# Fitting a nanobody to an acyl carrier protein

A protein surface that mixes carboxylates with nonpolar side chains poses a chemical problem: a binder must cover the nonpolar atoms without stripping the charged groups of water and leaving them unpaired. The site considered here, on an acyl carrier protein from Actinomycetes, presented such a mixture across its helices and loops.

Target sequence: MSAASGRPLDRREFADLVRDEIGIDVTEAELDLPFDALTGWDSVHLLSLLVLLEKETGRPLSLPDFLDAGSLAAVHETATR

Starting nanobody: EVQLLESGGGEVQPGGSLRLSCAASGFTVRDNAISWYRQAPGKQREWVSTILSDGDTHYAESVKGRFTISRDNAKNTLYLQMSSLRAEDTAVYYCAKQNDDSRSAFGGGSYYWGQGTLVTVKP

A model of the two together, with the target as the first chain:
């Protein structure tokens, strides 16, 4: 669904993006798990996700803005604000 | 103002049990993901358990089957029931909630922490 009309990416769509493109199987509720709880999550996943989010939102994203993010929910909030 | 206040720590023999409590104010435990962390002397803080807003629970491998996270929404309180305690469980235990407020989040993901409660399992 790359043809989304430029509307903000919601939490459900974000969870789908993470599952489908990054390969981490999370529910919408599980976005609130700390990264410490996500087996296999690492900085490579974060970088890949930021590249995808920049593409999906059309907004430039800066890695330093995400260094304090402790969960996927925090990444989503930071990326979509 | 978000506040978290841990209690219930103490000294216990190996194989014993304790129940920790985390009294929350400034937010609703029912509507938020809340976690327990612990920090042993000289070690980094490590994640122990999370209860999600939908009620699902998650545990670190080192505590599965021995610890149970729960909440009492009427009392706005989080619990950690610990059983089969071992010496390596000795630590200060903290409850934690992710900060949702984008204004306070330079980087979007800071946590509110309580003061901690000490659990000592005697050798």
């Amino acid at each position: 669904m790359s043809a989304a009309s430029g509307r903000p990416l919601d939490r459900r769509e974000f969870a789908d993006l993470v599952r489908d493109e990054i390969g981490i199987d999370v529910t919408e509720a599980e976005l609130d798990l700390p990264f410490d709880a996500l087996t296999g999550w690492d900085s490579v996943h974060l970088l890949s996700l930021l590249v995808l989010l920049e593409k999906e939102t059309g907004r430039p994203l800066s890695l330093p803005d995400f260094l304090d993010a402790g969960s996927l929910a925090a990444v989503h909030e930071t990326a979509t604000r | 103002e978000v506040q978290l206040l841990e209690s219930g720590g103490g000294e216990v023999q190996p194989g014993g049990s304790l129940r920790l409590s985390c009294a929350a104010s400034g937010f609703t435990v029912r509507d938020n993901a809340i976690s327990w962390y612990r920090q042993a002397p000289g070690k980094q803080r490590e994640w122990v358990s999370t209860i999600l807003s939908d009620g699902d629970t998650h545990y670190a491998e080192s505590v599965k089957g021995r610890f149970t996270i729960s909440r009492d929404n009427a009392k706005n309180t989080l619990y950690l029931q610990m059983s089969s305690l071992r010496a390596e469980d000795t630590a200060v235990y903290y409850c934690a909630k992710q900060n949702d407020d984008s204004r306070s989040a330079f980087g979007g993901g800071s946590y509110y922490w309580g003061q901690g409660t000490l659990v000592t399992v005697k050798p």

All structures and binding effects described here were computed, and none was measured. Residues are numbered sequentially along each chain, without an antibody numbering scheme.

In the starting model, the nanobody's CDR2 residues Thr50, Leu52 and His58 gathered around target Leu33, while Ala33 of CDR1 lay against target Asp32. In the framework, Tyr37 hydrogen-bonded to target Asp36, and Trp47 covered target Asp36 and Ala37. From CDR3, Gln98 and Ser102 hydrogen-bonded to target Ser71 and Arg81, respectively. Each round mutated the best design so far, called the template, and was judged against it.

## Round 1: S110A

The predicted grip of the S110A variant on the target tightened. Ser110, in CDR3, had made no lasting contact, whereas alanine grazed target Asp68 and Gly70. A methyl group may have suited this edge of the interface better than a hydroxyl, though such light contact explained little. The variant became the template.

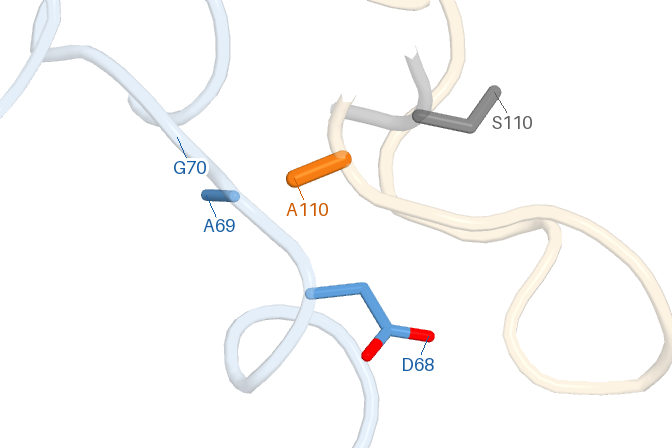
S110A near target Asp68, Ala69 and Gly70, with the old side chain in gray, the new one in orange and target residues in blue. Here and below, any dashes link polar atoms that lie close in one sampled model; the description keeps to bonds found in a majority of the models.

## Round 2: T50M and R103T

The variant carrying T50M and R103T was predicted to be strongly affinity-lowering. Thr50 of CDR2 had rested against target Leu33 and Pro34, while Arg103 of CDR3 had only brushed target Arg81. The variant could not be placed reliably on the target. Methionine may have been too long for the threonine's space, but this round alone could not separate the mutations. Neither was kept.

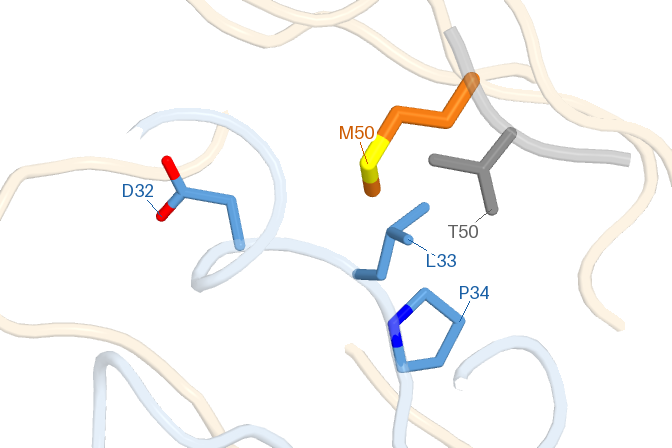
T50M beside target Asp32, Leu33 and Pro34.

## Round 3: S35M

Following S35M, the modelled complex was less stable. Ser35 of CDR1 had scarcely reached target Pro34, and methionine pressed against it. Closer contact need not mean a better fit, and the longer side chain probably crowded a space suited to a small one. Serine was retained.

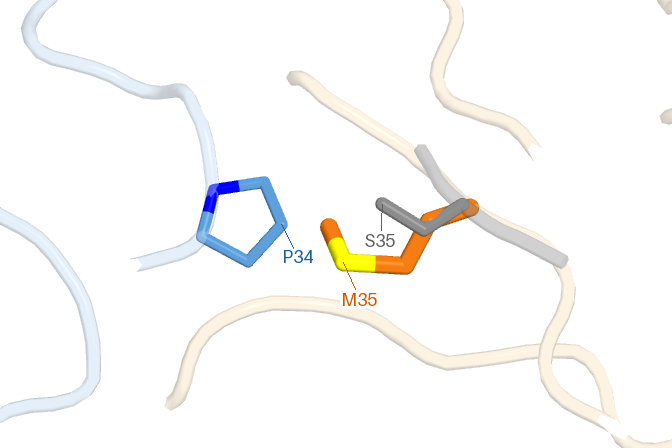
S35M beside target Pro34.

## Round 4: D101R and Y111F

With D101R and Y111F, both in CDR3, the computed grip tightened. Neither aspartate nor arginine at position 101 held a steady target contact. Tyr111 had hydrogen-bonded to the backbone of target Gly70, whereas phenylalanine settled against target Pro34.

Aromatic rings pair well with proline, and the added positive charge could have complemented the acidic target from a distance. Either effect might have produced the gain, and both mutations entered the template.

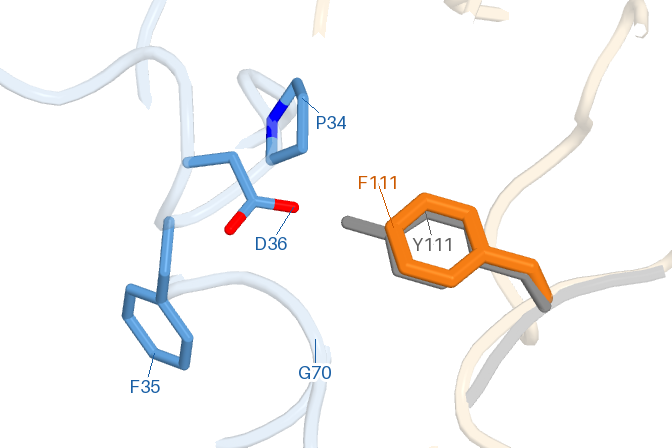
Y111F with target Pro34, Phe35, Asp36 and Gly70.

## Round 5: H58M

Variant H58M was classed as strongly affinity-lowering in the prediction. His58 of CDR2 had lain against target Glu30 and Leu33, but methionine kept only the leucine contact. A flat, polar ring presumably suited this boundary between carboxylate and hydrocarbon better than a flexible, nonpolar chain. Histidine stayed.

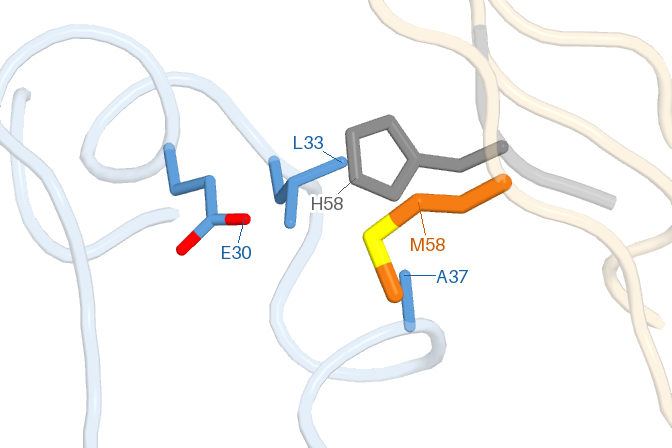
H58M with target Glu30, Leu33 and Ala37.

## Round 6: R103G

Following R103G, the complex was predicted to be about equally stable. In the current template, Arg103 of CDR3 hydrogen-bonded through its backbone to target Asp68, but also brought its positive charge near target Arg81. Glycine made no persistent contact. Losing the bond may have been balanced by relief of the repulsion, and the template was unchanged.

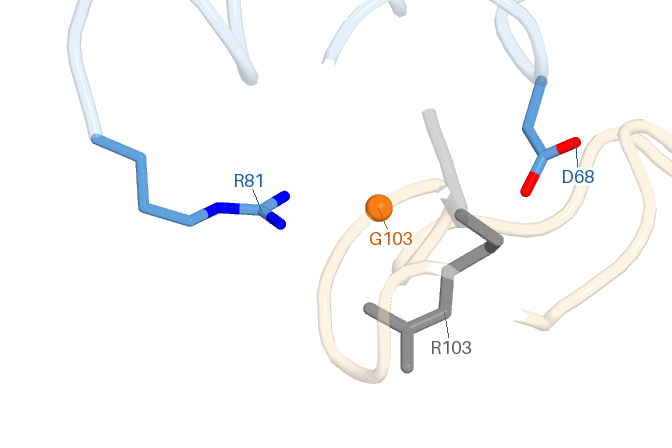
R103G with target Asp68 and Arg81.

## Round 7: T50I

The modelled grip of the T50I variant loosened sharply. Thr50 had fitted against target Leu33 and Pro34, and with isoleucine no dependable binding arrangement emerged. Both side chains branch at the beta carbon, but isoleucine is larger and lacks the hydroxyl, so either bulk or lost polarity could have been responsible. Threonine was retained.

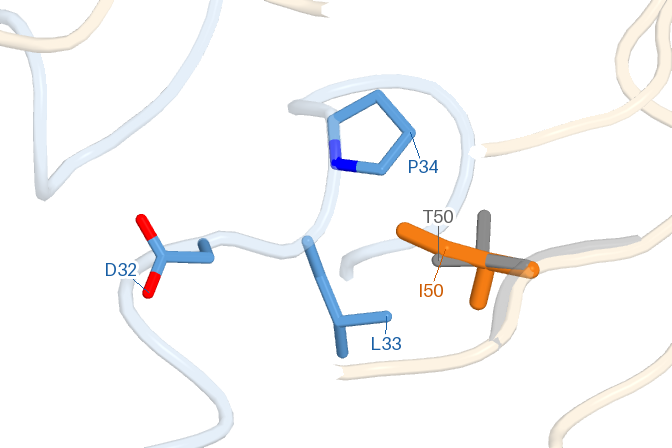
T50I laid onto the template's pose, beside target Asp32, Leu33 and Pro34.

## Round 8: R103T

Variant R103T was computed to be affinity-preserving. Threonine gave up the arginine's backbone bond to target Asp68 and its repulsion with target Arg81, and only skimmed target Asp65, Thr78 and Arg81. It was not adopted. Its harmlessness here, although on a later template, pointed to T50M as the likelier cause of the loss in round 2.

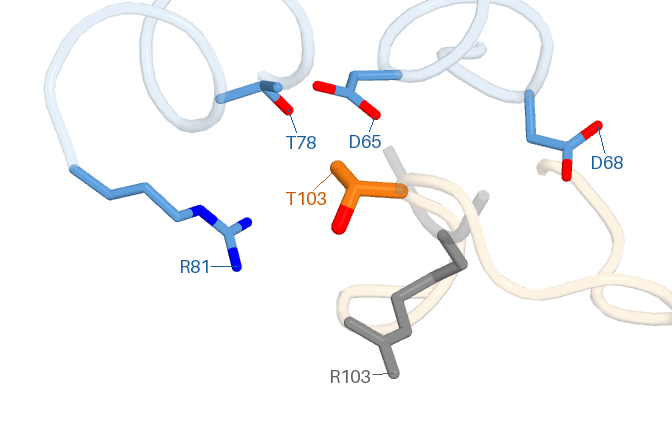
R103T with target Asp65, Asp68, Thr78 and Arg81.

## Round 9: L52N

Following L52N, the predicted complex was far less stable. Leu52 of CDR2 had spanned target Ala29, Glu30, Asp32 and Leu33, and the variant had no well-defined position on the target. Asparagine is similar in size but polar, which suggested that this patch needed a nonpolar cover despite its acidic residues. Leucine stayed.

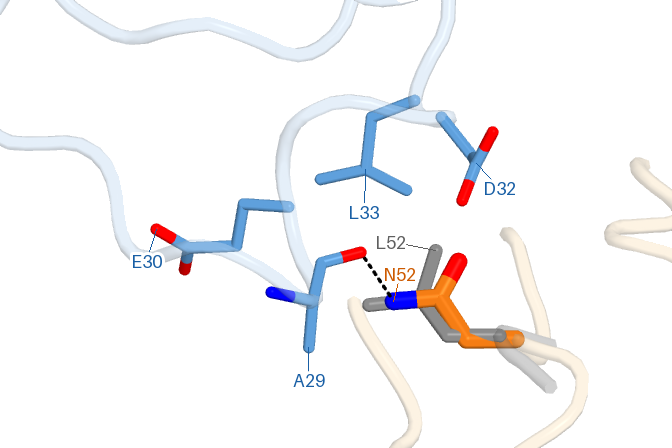
L52N with target Ala29, Glu30, Asp32 and Leu33.

## Round 10: D100N

The computed grip of the D100N variant neither tightened nor loosened appreciably. Asp100 of CDR3 had just reached target Glu77. Asparagine made glancing contact with that residue and with target Asp32, Ser71, Ala73 and Ala74. Removing a negative charge among acidic neighbours was apparently not enough to help, and the template stood.

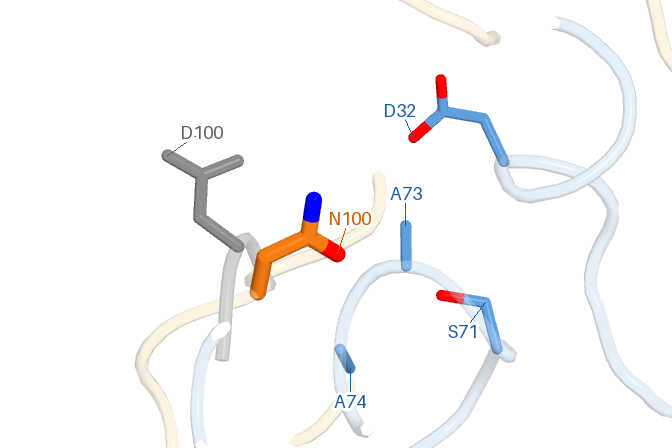
D100N with target Asp32, Ser71, Ala73 and Ala74.

## Round 11: D100Y

Variant D100Y was predicted to be affinity-enhancing. Where aspartate had only grazed target Glu77, tyrosine hydrogen-bonded to target Asp32 and lay across the helical target residues Ala73 and Ala74. The nanobody's Gln98 also gained contact with target Gly70.

Alanines leave a low, nonpolar surface on which a ring can rest, and a phenolic hydroxyl can donate a hydrogen bond to a carboxylate. This combination plausibly supplied what asparagine had not. Tyr100 joined the template.

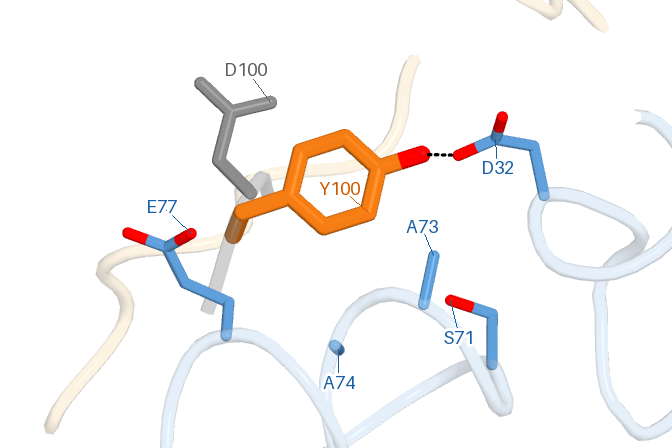
D100Y with target Asp32, Ser71, Ala73, Ala74 and Glu77.

## Round 12: F106G

Following F106G, the modelled complex was about as stable as before. Neither phenylalanine nor glycine at this CDR3 position engaged the target steadily, so removing even a large ring apparently cost the interface little. The mutation was not carried forward.

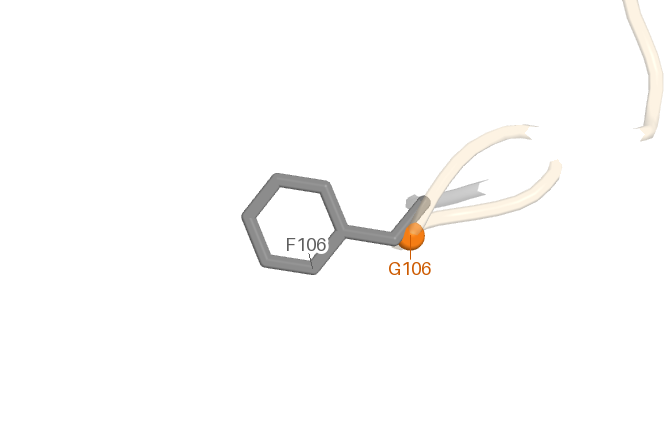
F106G, with no target residue close enough to be drawn.

## Round 13: T28A

The predicted grip of the T28A variant was essentially unchanged. This CDR1 position had no lasting contact with the target before or after the mutation, consistent with a place outside the interface. The template kept threonine.

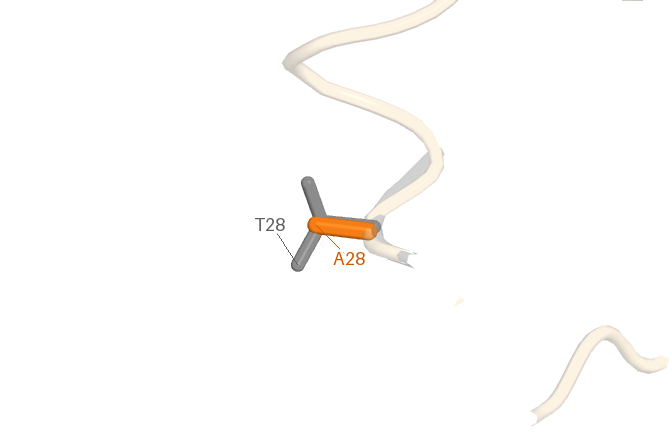
T28A, with no target residue near enough to appear.

## Round 14: D56S and F106G

The variant combining D56S and F106G was classed as affinity-preserving in the computation. Asp56 of CDR2 had sat near the like charge of target Glu30. Serine removed that pairing without making a contact of its own, and position 106 remained disengaged. The nanobody's Gln98 gained a hydrogen bond to the backbone of target Asp32. These seemingly favorable changes brought no clear benefit, and neither mutation was kept.

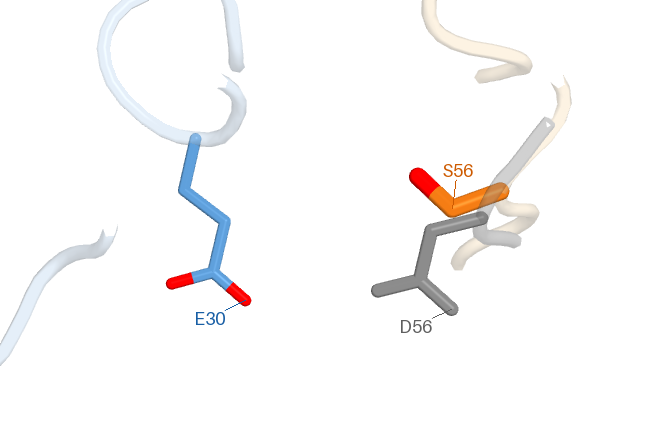
D56S near target Glu30.

## Round 15: A33S and Y100D

Following A33S and Y100D, the computed complex was much less stable. In CDR1, Ser33 preserved the alanine's contact with target Asp32 and added a hydrogen bond to its backbone. In CDR3, Asp100 lost the tyrosine's bond to target Asp32 and its cover of target Ala73 and Ala74, while Gln98 lost contact with target Gly70.

Reversing round 11 probably accounted for part of the decline, but serine may have added to it despite its new bond. The template was retained.

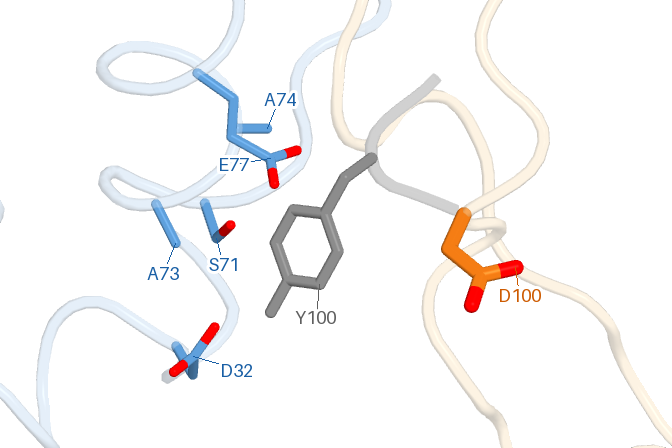
Y100D with target Asp32, Ser71, Ala73, Ala74 and Glu77.

## Round 16: H58S and S104Y

With H58S and S104Y, the modelled grip loosened. In CDR2, Ser58 lost the histidine's contact with target Glu30 and hardly reached target Leu33. In CDR3, Tyr104 lost the serine's backbone hydrogen bond to target Asp68 and merely brushed target Pro64 and Asp68. The first change echoed round 5, but either could have contributed, and both were discarded.

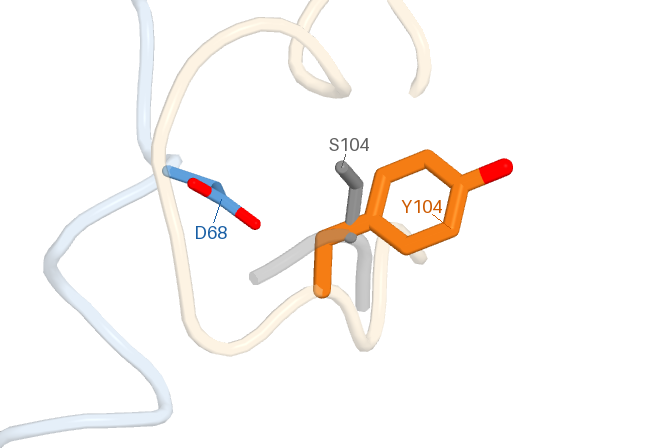
S104Y near target Asp68.

## Round 17: Q98R and Y100K

The variant carrying Q98R and Y100K was predicted to be severely affinity-lowering. Gln98 of CDR3 had nestled against target Gly70 and Ser71, hydrogen-bonding to both the backbone and the side chain of that serine. Nearby, the nanobody's Tyr100 had linked target Asp32 with Ala73 and Ala74.

No trustworthy model of the new complex emerged, so the loss could not be divided between the mutations. Positive charge appeared to be a poor substitute for these fitted contacts, even on an acidic target. Neither mutation was adopted.

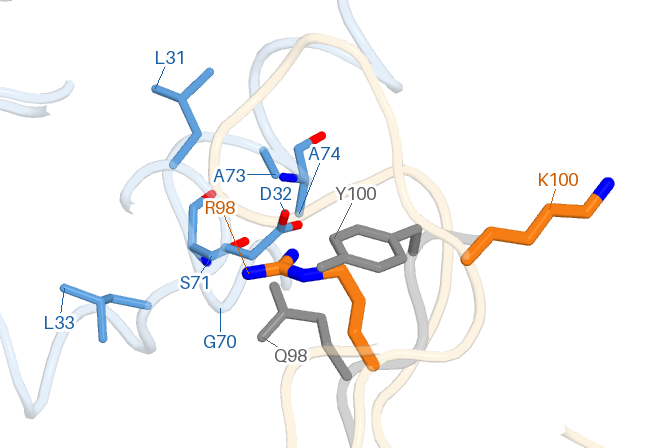
Q98R and Y100K laid onto the template's pose, near target Asp32, Gly70, Ser71, Ala73 and Ala74.

## The resulting design: S110A, D101R, Y111F and D100Y

The best design of the series was the template established in round 11. It differed from the starting nanobody only in CDR3 and was predicted to bind far better.

Final sequence: EVQLLESGGGEVQPGGSLRLSCAASGFTVRDNAISWYRQAPGKQREWVSTILSDGDTHYAESVKGRFTISRDNAKNTLYLQMSSLRAEDTAVYYCAKQNYRSRSAFGGGAFYWGQGTLVTVKP

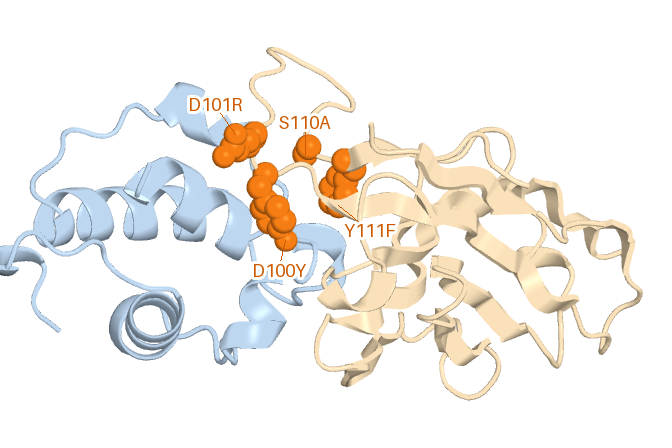
The whole final complex, with the target in pale blue, the nanobody in pale orange and the side chains that differ from the start as orange spheres.

The predictions favored a close fit around target Leu33, provided by a small threonine at nanobody position 50, a nonpolar leucine at 52 and a polar histidine ring at 58. Small side chains sat alongside, at nanobody positions 33 and 35. Framework Tyr37 and Trp47 held target Asp36 in both the starting and final models, although neither was varied.

In CDR3, the favored arrangement had Gln98 hydrogen-bonding to target Ser71, and Tyr100 reaching target Asp32 while covering target Ala73 and Ala74. It also included alanine at 110, a backbone bond from Ser104 to target Asp68, and Phe111 against target Pro34 and Gly70, the last tested only together with Arg101. Nanobody positions 28, 56, 103 and 106 tolerated substitution.

The predictions argued against bulkier nonpolar residues at nanobody positions 35 and 50, a polar amide at 52, the replacements tried for His58, and long cationic side chains at 98 and 100 together. On this acidic surface, they favored side chains sized to cover the nonpolar patches, with hydrogen-bonding groups placed to meet the polar atoms around them.